# Fitting a nanobody to a nucleotidyltransferase domain

How does one binder cover a surface that mixes acidic side chains with oily ones? Carboxylates are costly to take out of water without a polar partner, while hydrophobic groups favor burial. This site, on a nucleotidyltransferase domain-containing protein from Thermodesulfobacteriota, presents both. All structures and outcomes here are computed predictions, untested by experiment.

Target sequence: MGLPEDLRRQLEAYFAEKEGVRRVILFGSRATSQATCRSDVDLLIVIDEKLPYLERLEKFCDLLLKFPTFEWDLLVWTEEELSKGKDRPFMREILKEGQVIYEREEKS

Starting nanobody (VHH): QVQLQESGGGLVQAGGSLRLSCAASGSIVSKAQSTWYRQAPGKQREWVATMLRRGYTAYASSVEGRFTLSRDNAKNTVYLQMNSLKPEDTAVYYCNLMRRGIHYWGQGTQVTVSS

Modelled complex:
């Protein structure tokens, strides 16, 4: 829904190789409508470690180099930060419209 | 080449308000992810708030409920409304715009909150 199948598989592989990514949620136009090849891709990346925020963004900047035909919005939060904001209108919209495109398998 | 200029900083008493502006020299504000950071002396640069290109906003827990991001695309300007200011908010505030992986930074504006 909203992503080409090849891109989706490439993103799954990309995030699986990144240290500390729990899951990735696609939101915005790609989650809710048919997208063109020039549409924005909006991602909420959920991470384990509370890094300085600019450092979080820099960790994923090579994504833009790998897929230069897309415009990317990146929001990078920890699980705790996501949980604290879950009832705000913006987060409720992401959770209602969003699609999990990667999730790390949890170890017992 | 995009140039950013922050303004609106200054000295204010605790409980007061300031509105920071980040004016861009090009037509970029509607097309970029905008973020405010702040840095107190001897501390690491801290994320304050982000507005995504679609207008979604997110805030650090330390400022949520007190600070509000907005933008005026016609004026190519991002705003940070800061209410109920505390001495802990004292810092240099930096505006960042990011588009296609390129970051544009302002020079910063000083905010000082006296007790």
């Amino acid at each position: 829904m909203g992503l080409p199948e090849d891109l989706r598989r490439q993103l799954e592989a990309y995030f699986a190789e990144k240290e500390g990514v729990r899951r990735v949620i696609l939101f915005g136009s790609r989650a809710t409508s048919q997208a063109t090849c020039r549409s924005d891709v909006d991602l909420l990346i959920v991470i384990d470690e509370k890094l300085p925020y600019l450092e979080r963004l820099e960790k994923f900047c090579d994504l833009l180099l790998k897929f230069p035909t897309f415009e990317w919005d990146l929001l990078v939060w920890t699980e705790e930060e996501l949980s604290k904001g879950k009832d705000r209108p913006f987060m409720r919209e992401i959770l209602k419209e969003g699609q999990v495109i990667y999730e790390r398998e949890e170890k017992s | 080449q995009v140039q950013l200029q922050e303004s609106g900083g200054g000295l204010v008493q605790a409980g007061g308000s300031l509105r920071l502006s980040c004016a861009a020299s090009g037509s970029i504000v509607s097309k970029a992810q905008s973020t405010w950071y702040r840095q107190a002396p001897g501390k690491q640069r801290e994320w304050v708030a982000t507005m995504l290109r679609r207008g979604y906003t997110a805030y650090a827990s330390s400022v949520e409920g007190r600070f509000t991001l907005s933008r005026d695309n016609a004026k190519n300007t991002v705003y940070l409304q800061m209410n109920s200011l505390k001495p802990e908010d004292t810092a240099v505030y930096y505006c960042n715009l990011m588009r296609r992986g390129i970051h544009y930074w302002g020079q910063g504006t000083q905010v000082t909150v006296s007790s």

Residues are numbered sequentially along each chain, not by an antibody scheme. Each step applies substitutions to the reference, the best design so far, and they carry forward only if the variant improves on it.

## CDR3 and the neighboring loops

Step 1. What is the effect of R100H and G101F on predicted binding?

Prediction: Positive. In the binder's CDR3, Gly101 only grazes target Leu64, whereas Phe101 lies against target Phe60, Cys61, Leu64, Trp72 and Leu74. His100 trades arginine's salt bridge to target Glu71 for a hydrogen bond, meets Leu64, and removes a positive charge near target Arg38. Covering the hydrophobic patch plausibly helps, though neither substitution is tested alone. Both carry forward.

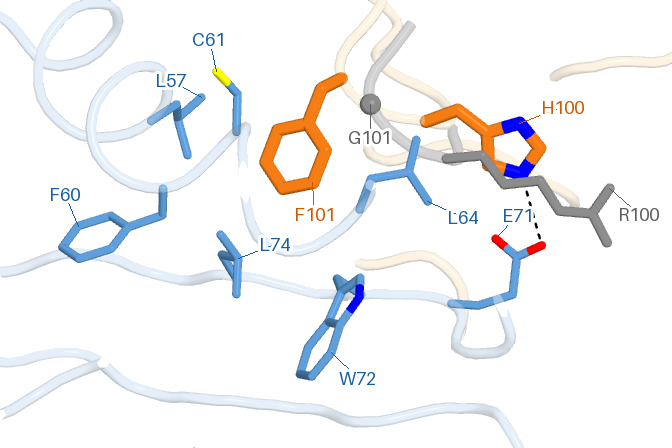
G101F and R100H near target Phe60, Leu64, Glu71 and Trp72, with old side chains gray, new ones orange and target residues blue. Here and below, any dashes link polar atoms that lie close in one sampled model; the text goes by what most predictions agree on, which may be fewer bonds.

Step 2. Up, down or flat: modelled binding after Y56L, H100R and F101W?

Prediction: Up. Binder Trp101 keeps phenylalanine's partners, adds target Glu58 and Leu63, and hydrogen-bonds to the backbone of target Leu57, something a phenyl ring cannot do. Arg100 restores the salt bridge to target Glu71. In CDR2, Leu56 keeps target Phe27 but gives up tyrosine's contacts with Gly28, Phe90 and Glu93. The CDR3 gains may outweigh that loss, and all three substitutions enter the reference.

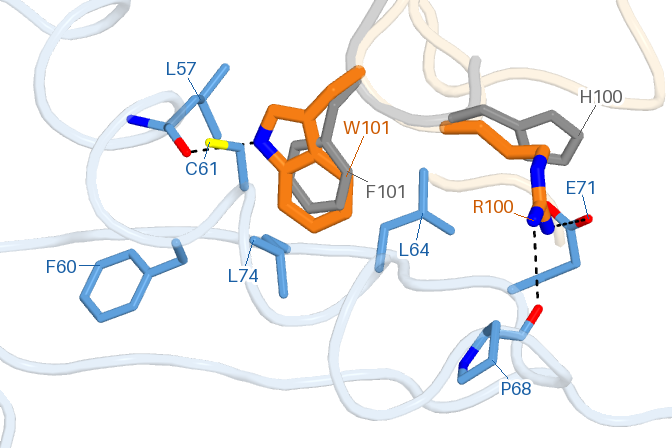
F101W and H100R near target Leu57, Phe60, Leu64 and Glu71.

## The acidic strands

Step 3. Do Q33I, R53Q and R99H hurt predicted binding?

Prediction: Yes, severely. In the reference, binder Arg53 and Arg99 form salt bridges with target Asp40 and Glu71 respectively, and binder Gln33 hydrogen-bonds to the backbone of target Leu74. The variant cannot be placed reliably, so its contacts are unknown. Removing two positive charges opposite acidic residues is a likely cost.

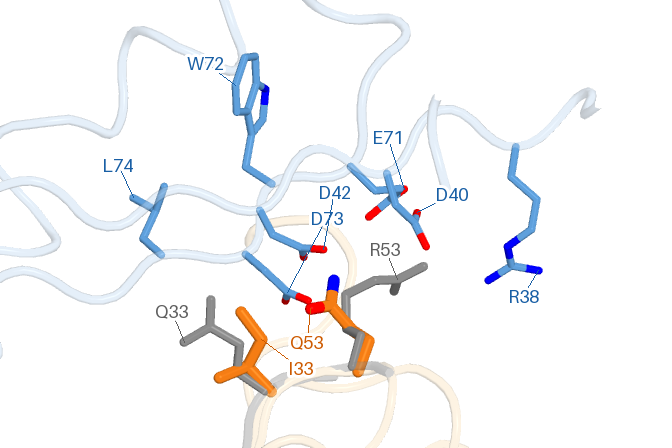
R53Q and Q33I, laid onto the earlier design's pose, near target Asp40, Asp73 and Leu74.

Step 4. What do R53Y and R100W do to computed binding?

Prediction: The effect is strongly negative. Binder Arg53 pairs with target Asp40, and binder Arg100 with target Glu71. Aromatic rings offer bulk but no charge to answer those carboxylates, which may be why no dependable complex emerges.

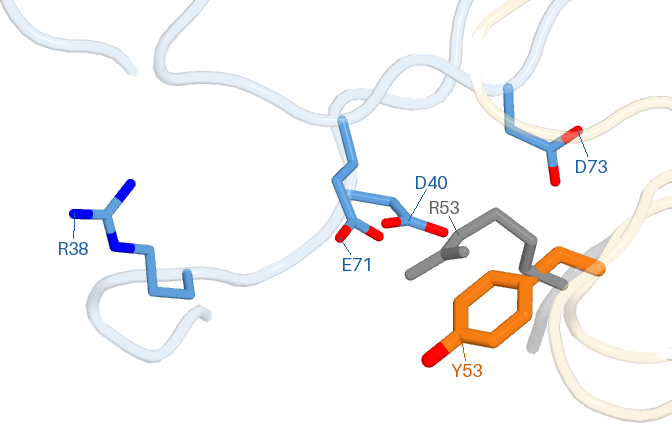
R53Y near target Arg38, Asp40, Glu71 and Asp73.

Step 5. Is predicted binding up, down or flat after Q33M, L52F and T57I?

Prediction: Up. Binder Phe52 retains leucine's contacts with target Phe27, Asp73 and Leu75 and extends to Asp42, Leu74 and Phe90, suggesting a better-filled space. Met33 gives up glutamine's hydrogen bond but rests against target Asp73 and Leu74. Ile57, like threonine, only brushes target Phe90. Nearby, binder Arg53 gains a salt bridge to target Asp73, while framework Trp47 and Ser61 reach target Leu75 and Lys84. The three substitutions carry forward together.

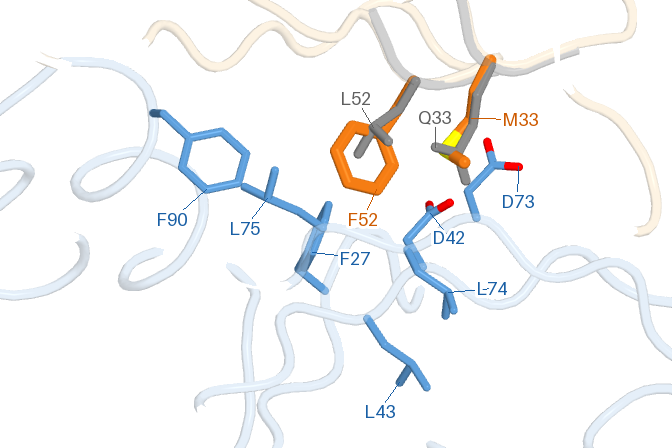
L52F and Q33M near target Phe27, Asp73, Leu74 and Phe90.

## CDR2 and the hydrophobic patches

Step 6. Are L56I and W101Y expected to hurt binding?

Prediction: Yes, badly. In the new reference, binder Leu56 meets target Phe27, Phe90 and Glu93, while Trp101 covers the patch around target Phe60. The variant has no trustworthy placement. Isoleucine's branching near the backbone or tyrosine's hydroxyl could fit poorly, but both explanations are conjecture.

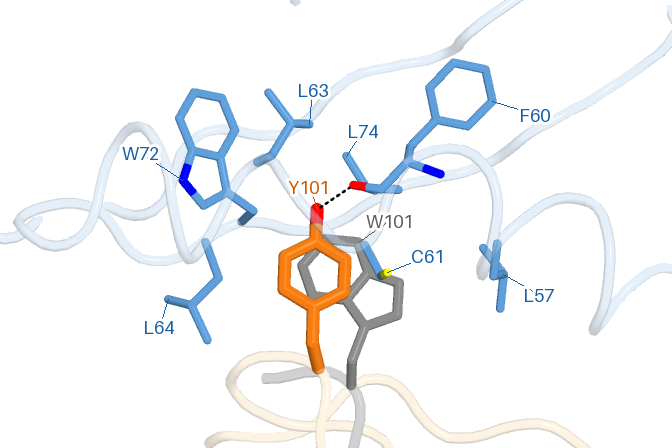
W101Y near target Leu57, Phe60, Leu64 and Trp72.

Step 7. What is the effect of F52Y, R53N and R100I on modelled binding?

Prediction: Strongly negative. Binder Arg53 now bridges target Asp40, Glu71 and Asp73, and binder Arg100 also pairs with Glu71. Neither asparagine nor isoleucine can form salt bridges, and Tyr52 adds a hydroxyl to a closely surrounded binder ring. With the variant's position unresolved, lost charge pairing is only a probable cause.

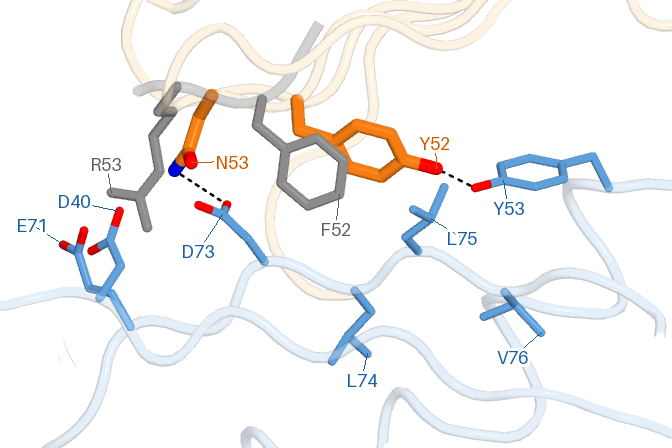
F52Y and R53N near target Asp40, Glu71, Asp73 and Leu75.

Step 8. Up, down or flat: predicted binding after R54Y and I57M?

Prediction: Far down. Binder Arg54 touches target Gly28 and forms a salt bridge with Asp42, whereas binder Ile57 hardly reaches the target. That makes the lost arginine the likelier culprit, although the modelled complex is too uncertain to confirm it.

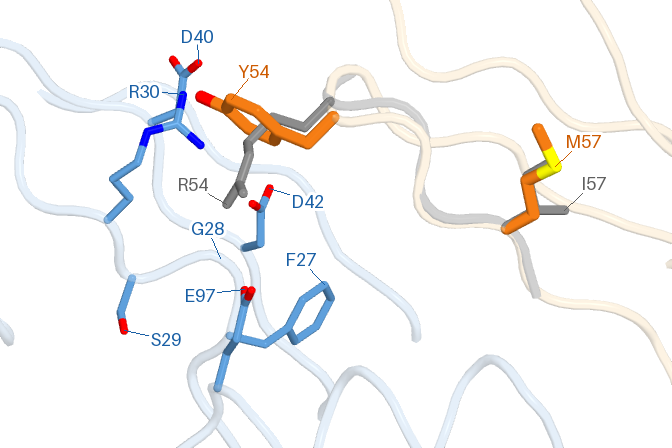
R54Y and I57M, laid onto the earlier design's pose, near target Gly28, Asp40 and Asp42.

Step 9. Do R53M, L56Y and R100K hurt computed binding?

Prediction: Yes, greatly. No reliable arrangement is found. On the binder, Lys100 keeps the charge that faces target Glu71, and Tyr56 has already fitted beside target Phe27 in earlier designs. Suspicion therefore falls on Met53, which offers length but none of arginine's attraction to the target's carboxylates.

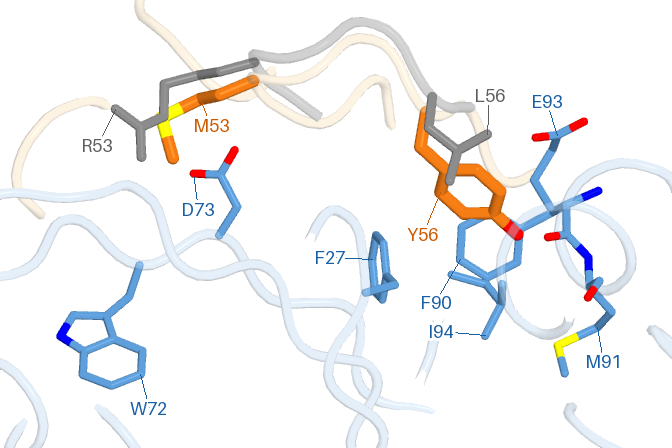
L56Y and R53M, laid onto the earlier design's pose, near target Phe27, Asp73 and Phe90.

Step 10. How do F52I, R54H and I57A affect predicted binding?

Prediction: Very negatively. Binder Ile52 holds target Phe27, Asp73 and Leu75 but loses Asp42, Leu74 and Phe90. His54 hydrogen-bonds to target Asp40 and Asp42 in place of the Asp42 salt bridge, and Ala57 stays at the binder's periphery. Binder Trp47 and Ala58 also leave target Leu75. Looser packing and weaker charge pairing probably both contribute.

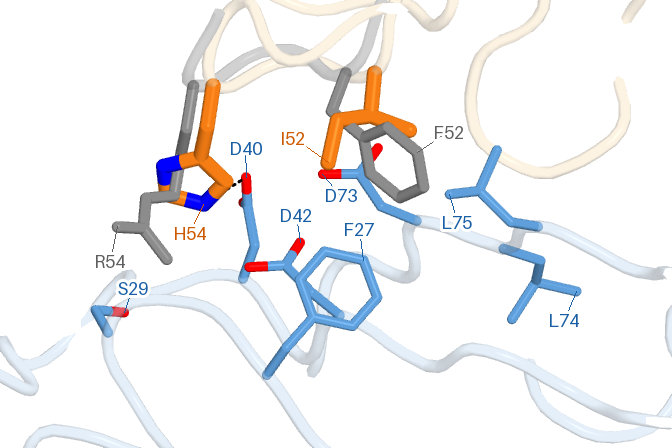
F52I and R54H near target Phe27, Asp40, Asp42 and Leu75.

## Both sides of the target's central strand

Step 11. Does modelled binding go up, go down or stay flat with R99Y and W101Y?

Prediction: Sharply down. Binder Tyr99 scarcely reaches target Glu71, arginine's salt-bridge partner. Tyr101 hydrogen-bonds to the target backbone at Phe60 instead of Leu57 and keeps Cys61, Leu64 and Trp72, but loses Glu58, Leu63 and Leu74. Binder His103 also loses its hydrogen bond to target Glu58. Either substitution could account for the decline.

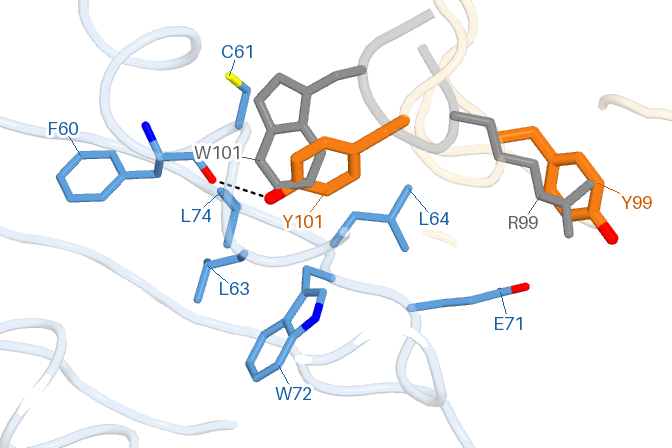
W101Y and R99Y near target Phe60, Leu64, Glu71 and Trp72.

Step 12. Do F52L, R53H and R99K hurt predicted binding?

Prediction: Yes, substantially. Of the ring's partners, binder Leu52 keeps only target Phe27 and Asp73. His53 retains the backbone hydrogen bond to target Asp73, but a hydrogen bond to Asp40 replaces arginine's salt bridges. Lys99 preserves the pairing with target Glu71, so the contacts point more toward the CDR2 substitutions.

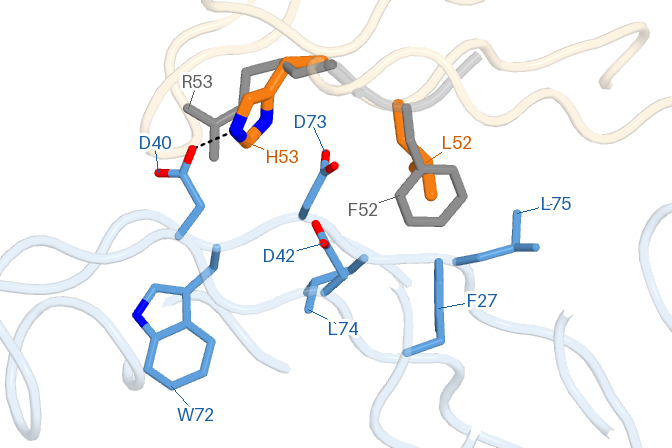
F52L and R53H near target Phe27, Asp40, Asp73 and Leu75.

Step 13. What is the expected effect of F52Y, R54E and L56F on binding?

Prediction: Strongly negative. Binder Glu54 puts a negative charge where arginine pairs with target Asp42, so repulsion is plausible. Tyr52 and Phe56 also enlarge two binder side chains that share target Phe27 and might crowd it. The variant yields no credible structure to distinguish these ideas.

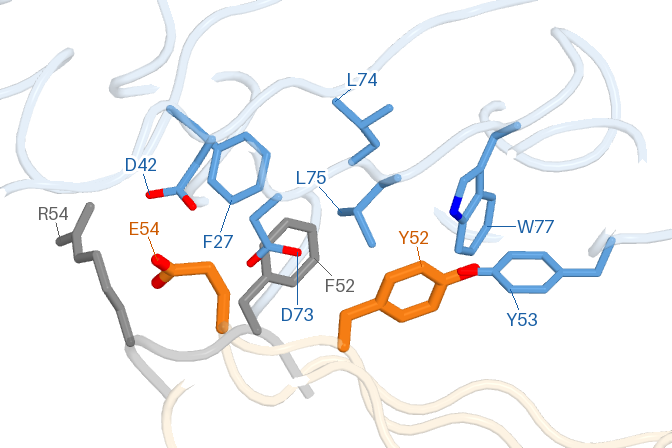
F52Y and R54E near target Phe27, Asp42, Asp73 and Leu75.

Step 14. Up, down or flat: computed binding after M33Q, L56Y and W101G?

Prediction: Far down. With no side chain, binder Gly101 abandons tryptophan's packing and its hydrogen bond to target Leu57. Gln33 regains its bond to the backbone of target Leu74, and Tyr56 forms one with target Glu97. These polar gains apparently cannot repay the uncovered hydrophobic patch.

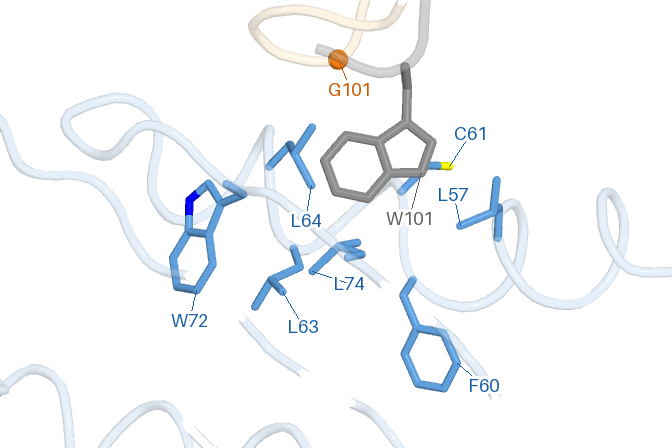
W101G near target Leu57, Phe60, Leu64 and Trp72.

Step 15. Do M33Q and W101F hurt predicted binding?

Prediction: No, it is essentially unchanged. Binder Phe101 loses target Leu57 and Glu58 but still covers Phe60, Cys61, Leu63, Leu64, Trp72 and Leu74. Gln33 exchanges packing against target Leu74 for a hydrogen bond to its backbone. Unless opposing effects cancel, covering the patch matters more than tryptophan's hydrogen bond, and step 5 probably owes little to Q33M. The reference stays as it is.

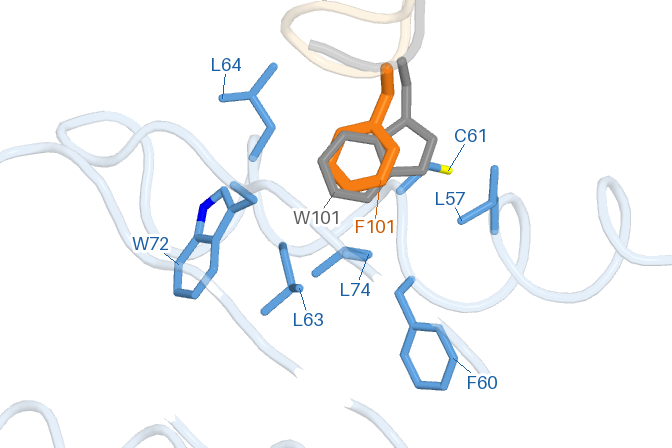
W101F near target Phe60, Leu63, Leu64 and Trp72.

Step 16. What effect do M33L, F52L and H103L have on modelled binding?

Prediction: A large negative one. Binder Leu33 loses target Leu74, Leu52 reaches only target Phe27 and Asp73, and Leu103 cannot make histidine's hydrogen bond to target Glu58. Binder Arg53 also loses its backbone hydrogen bond to target Asp73, suggesting that the loosening spreads beyond the substituted positions.

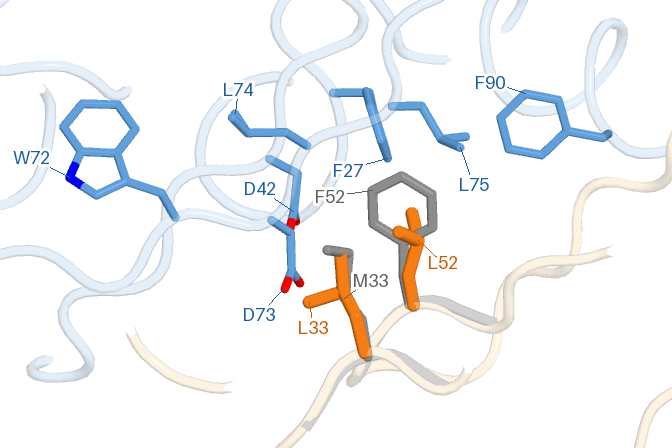
F52L and M33L near target Phe27, Asp73, Leu74 and Phe90.

Step 17. Are F52I, L56T and W101M predicted to hurt binding?

Prediction: Yes, heavily. In the reference, binder Phe52 and Leu56 cover target Phe27 and Phe90, and Trp101 covers the patch around target Phe60. All three replacements are smaller, so both hydrophobic areas may be underfilled, though the variant's placement is too doubtful to show this.

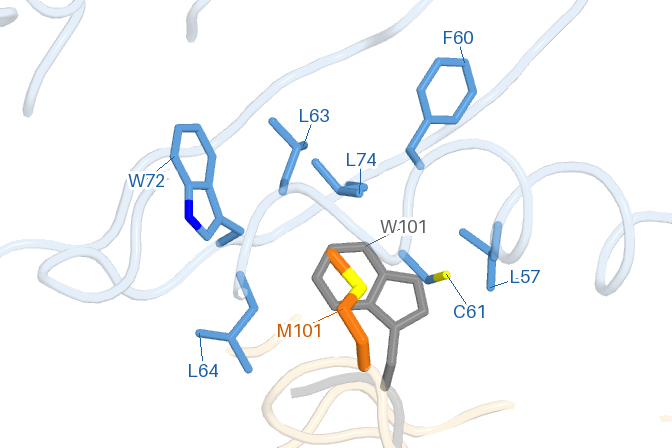
W101M near target Leu57, Phe60, Leu64 and Trp72.

## The whole interface

The best design is the reference from step 5, whose predicted binding is far better than that of the start. It carries Q33M, L52F, Y56L, T57I and G101W, with binder position 100 back at arginine, and its interface is modelled with confidence.

Final sequence: QVQLQESGGGLVQAGGSLRLSCAASGSIVSKAMSTWYRQAPGKQREWVATMFRRGLIAYASSVEGRFTLSRDNAKNTVYLQMNSLKPEDTAVYYCNLMRRWIHYWGQGTQVTVSS

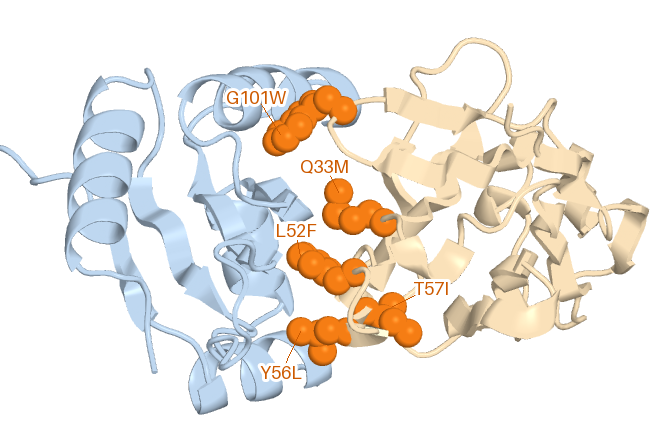
The final complex, with the target pale blue, the binder pale orange and side chains that differ from the start as orange spheres.

What does this target want from a binder? Every step changes several residues, so preferences at single positions are inferences. The predictions favor two aromatic anchors: phenylalanine at binder position 52, against target Phe27, Leu75 and Phe90, and tryptophan or phenylalanine at 101, against target Phe60, Leu64 and Trp72.

They also favor arginines at binder positions 53, 54, 99 and 100, facing target Asp40, Asp42, Glu71 and Asp73. The case is strongest at 53, where every replacement accompanies a large decline, and weaker at 100, where histidine appears in an improved design.

Around this core, the predictions accept methionine or glutamine at binder position 33 and support keeping Leu56 and His103, while position 57 makes little contact. The binder's framework Tyr37, Trp47 and Trp105 add packing but are never varied. The changes to avoid, as predicted, are shrinking either anchor to a nonaromatic residue, replacing it with tyrosine, and removing or reversing the positive charges that CDR2 presents to the target's acidic strands.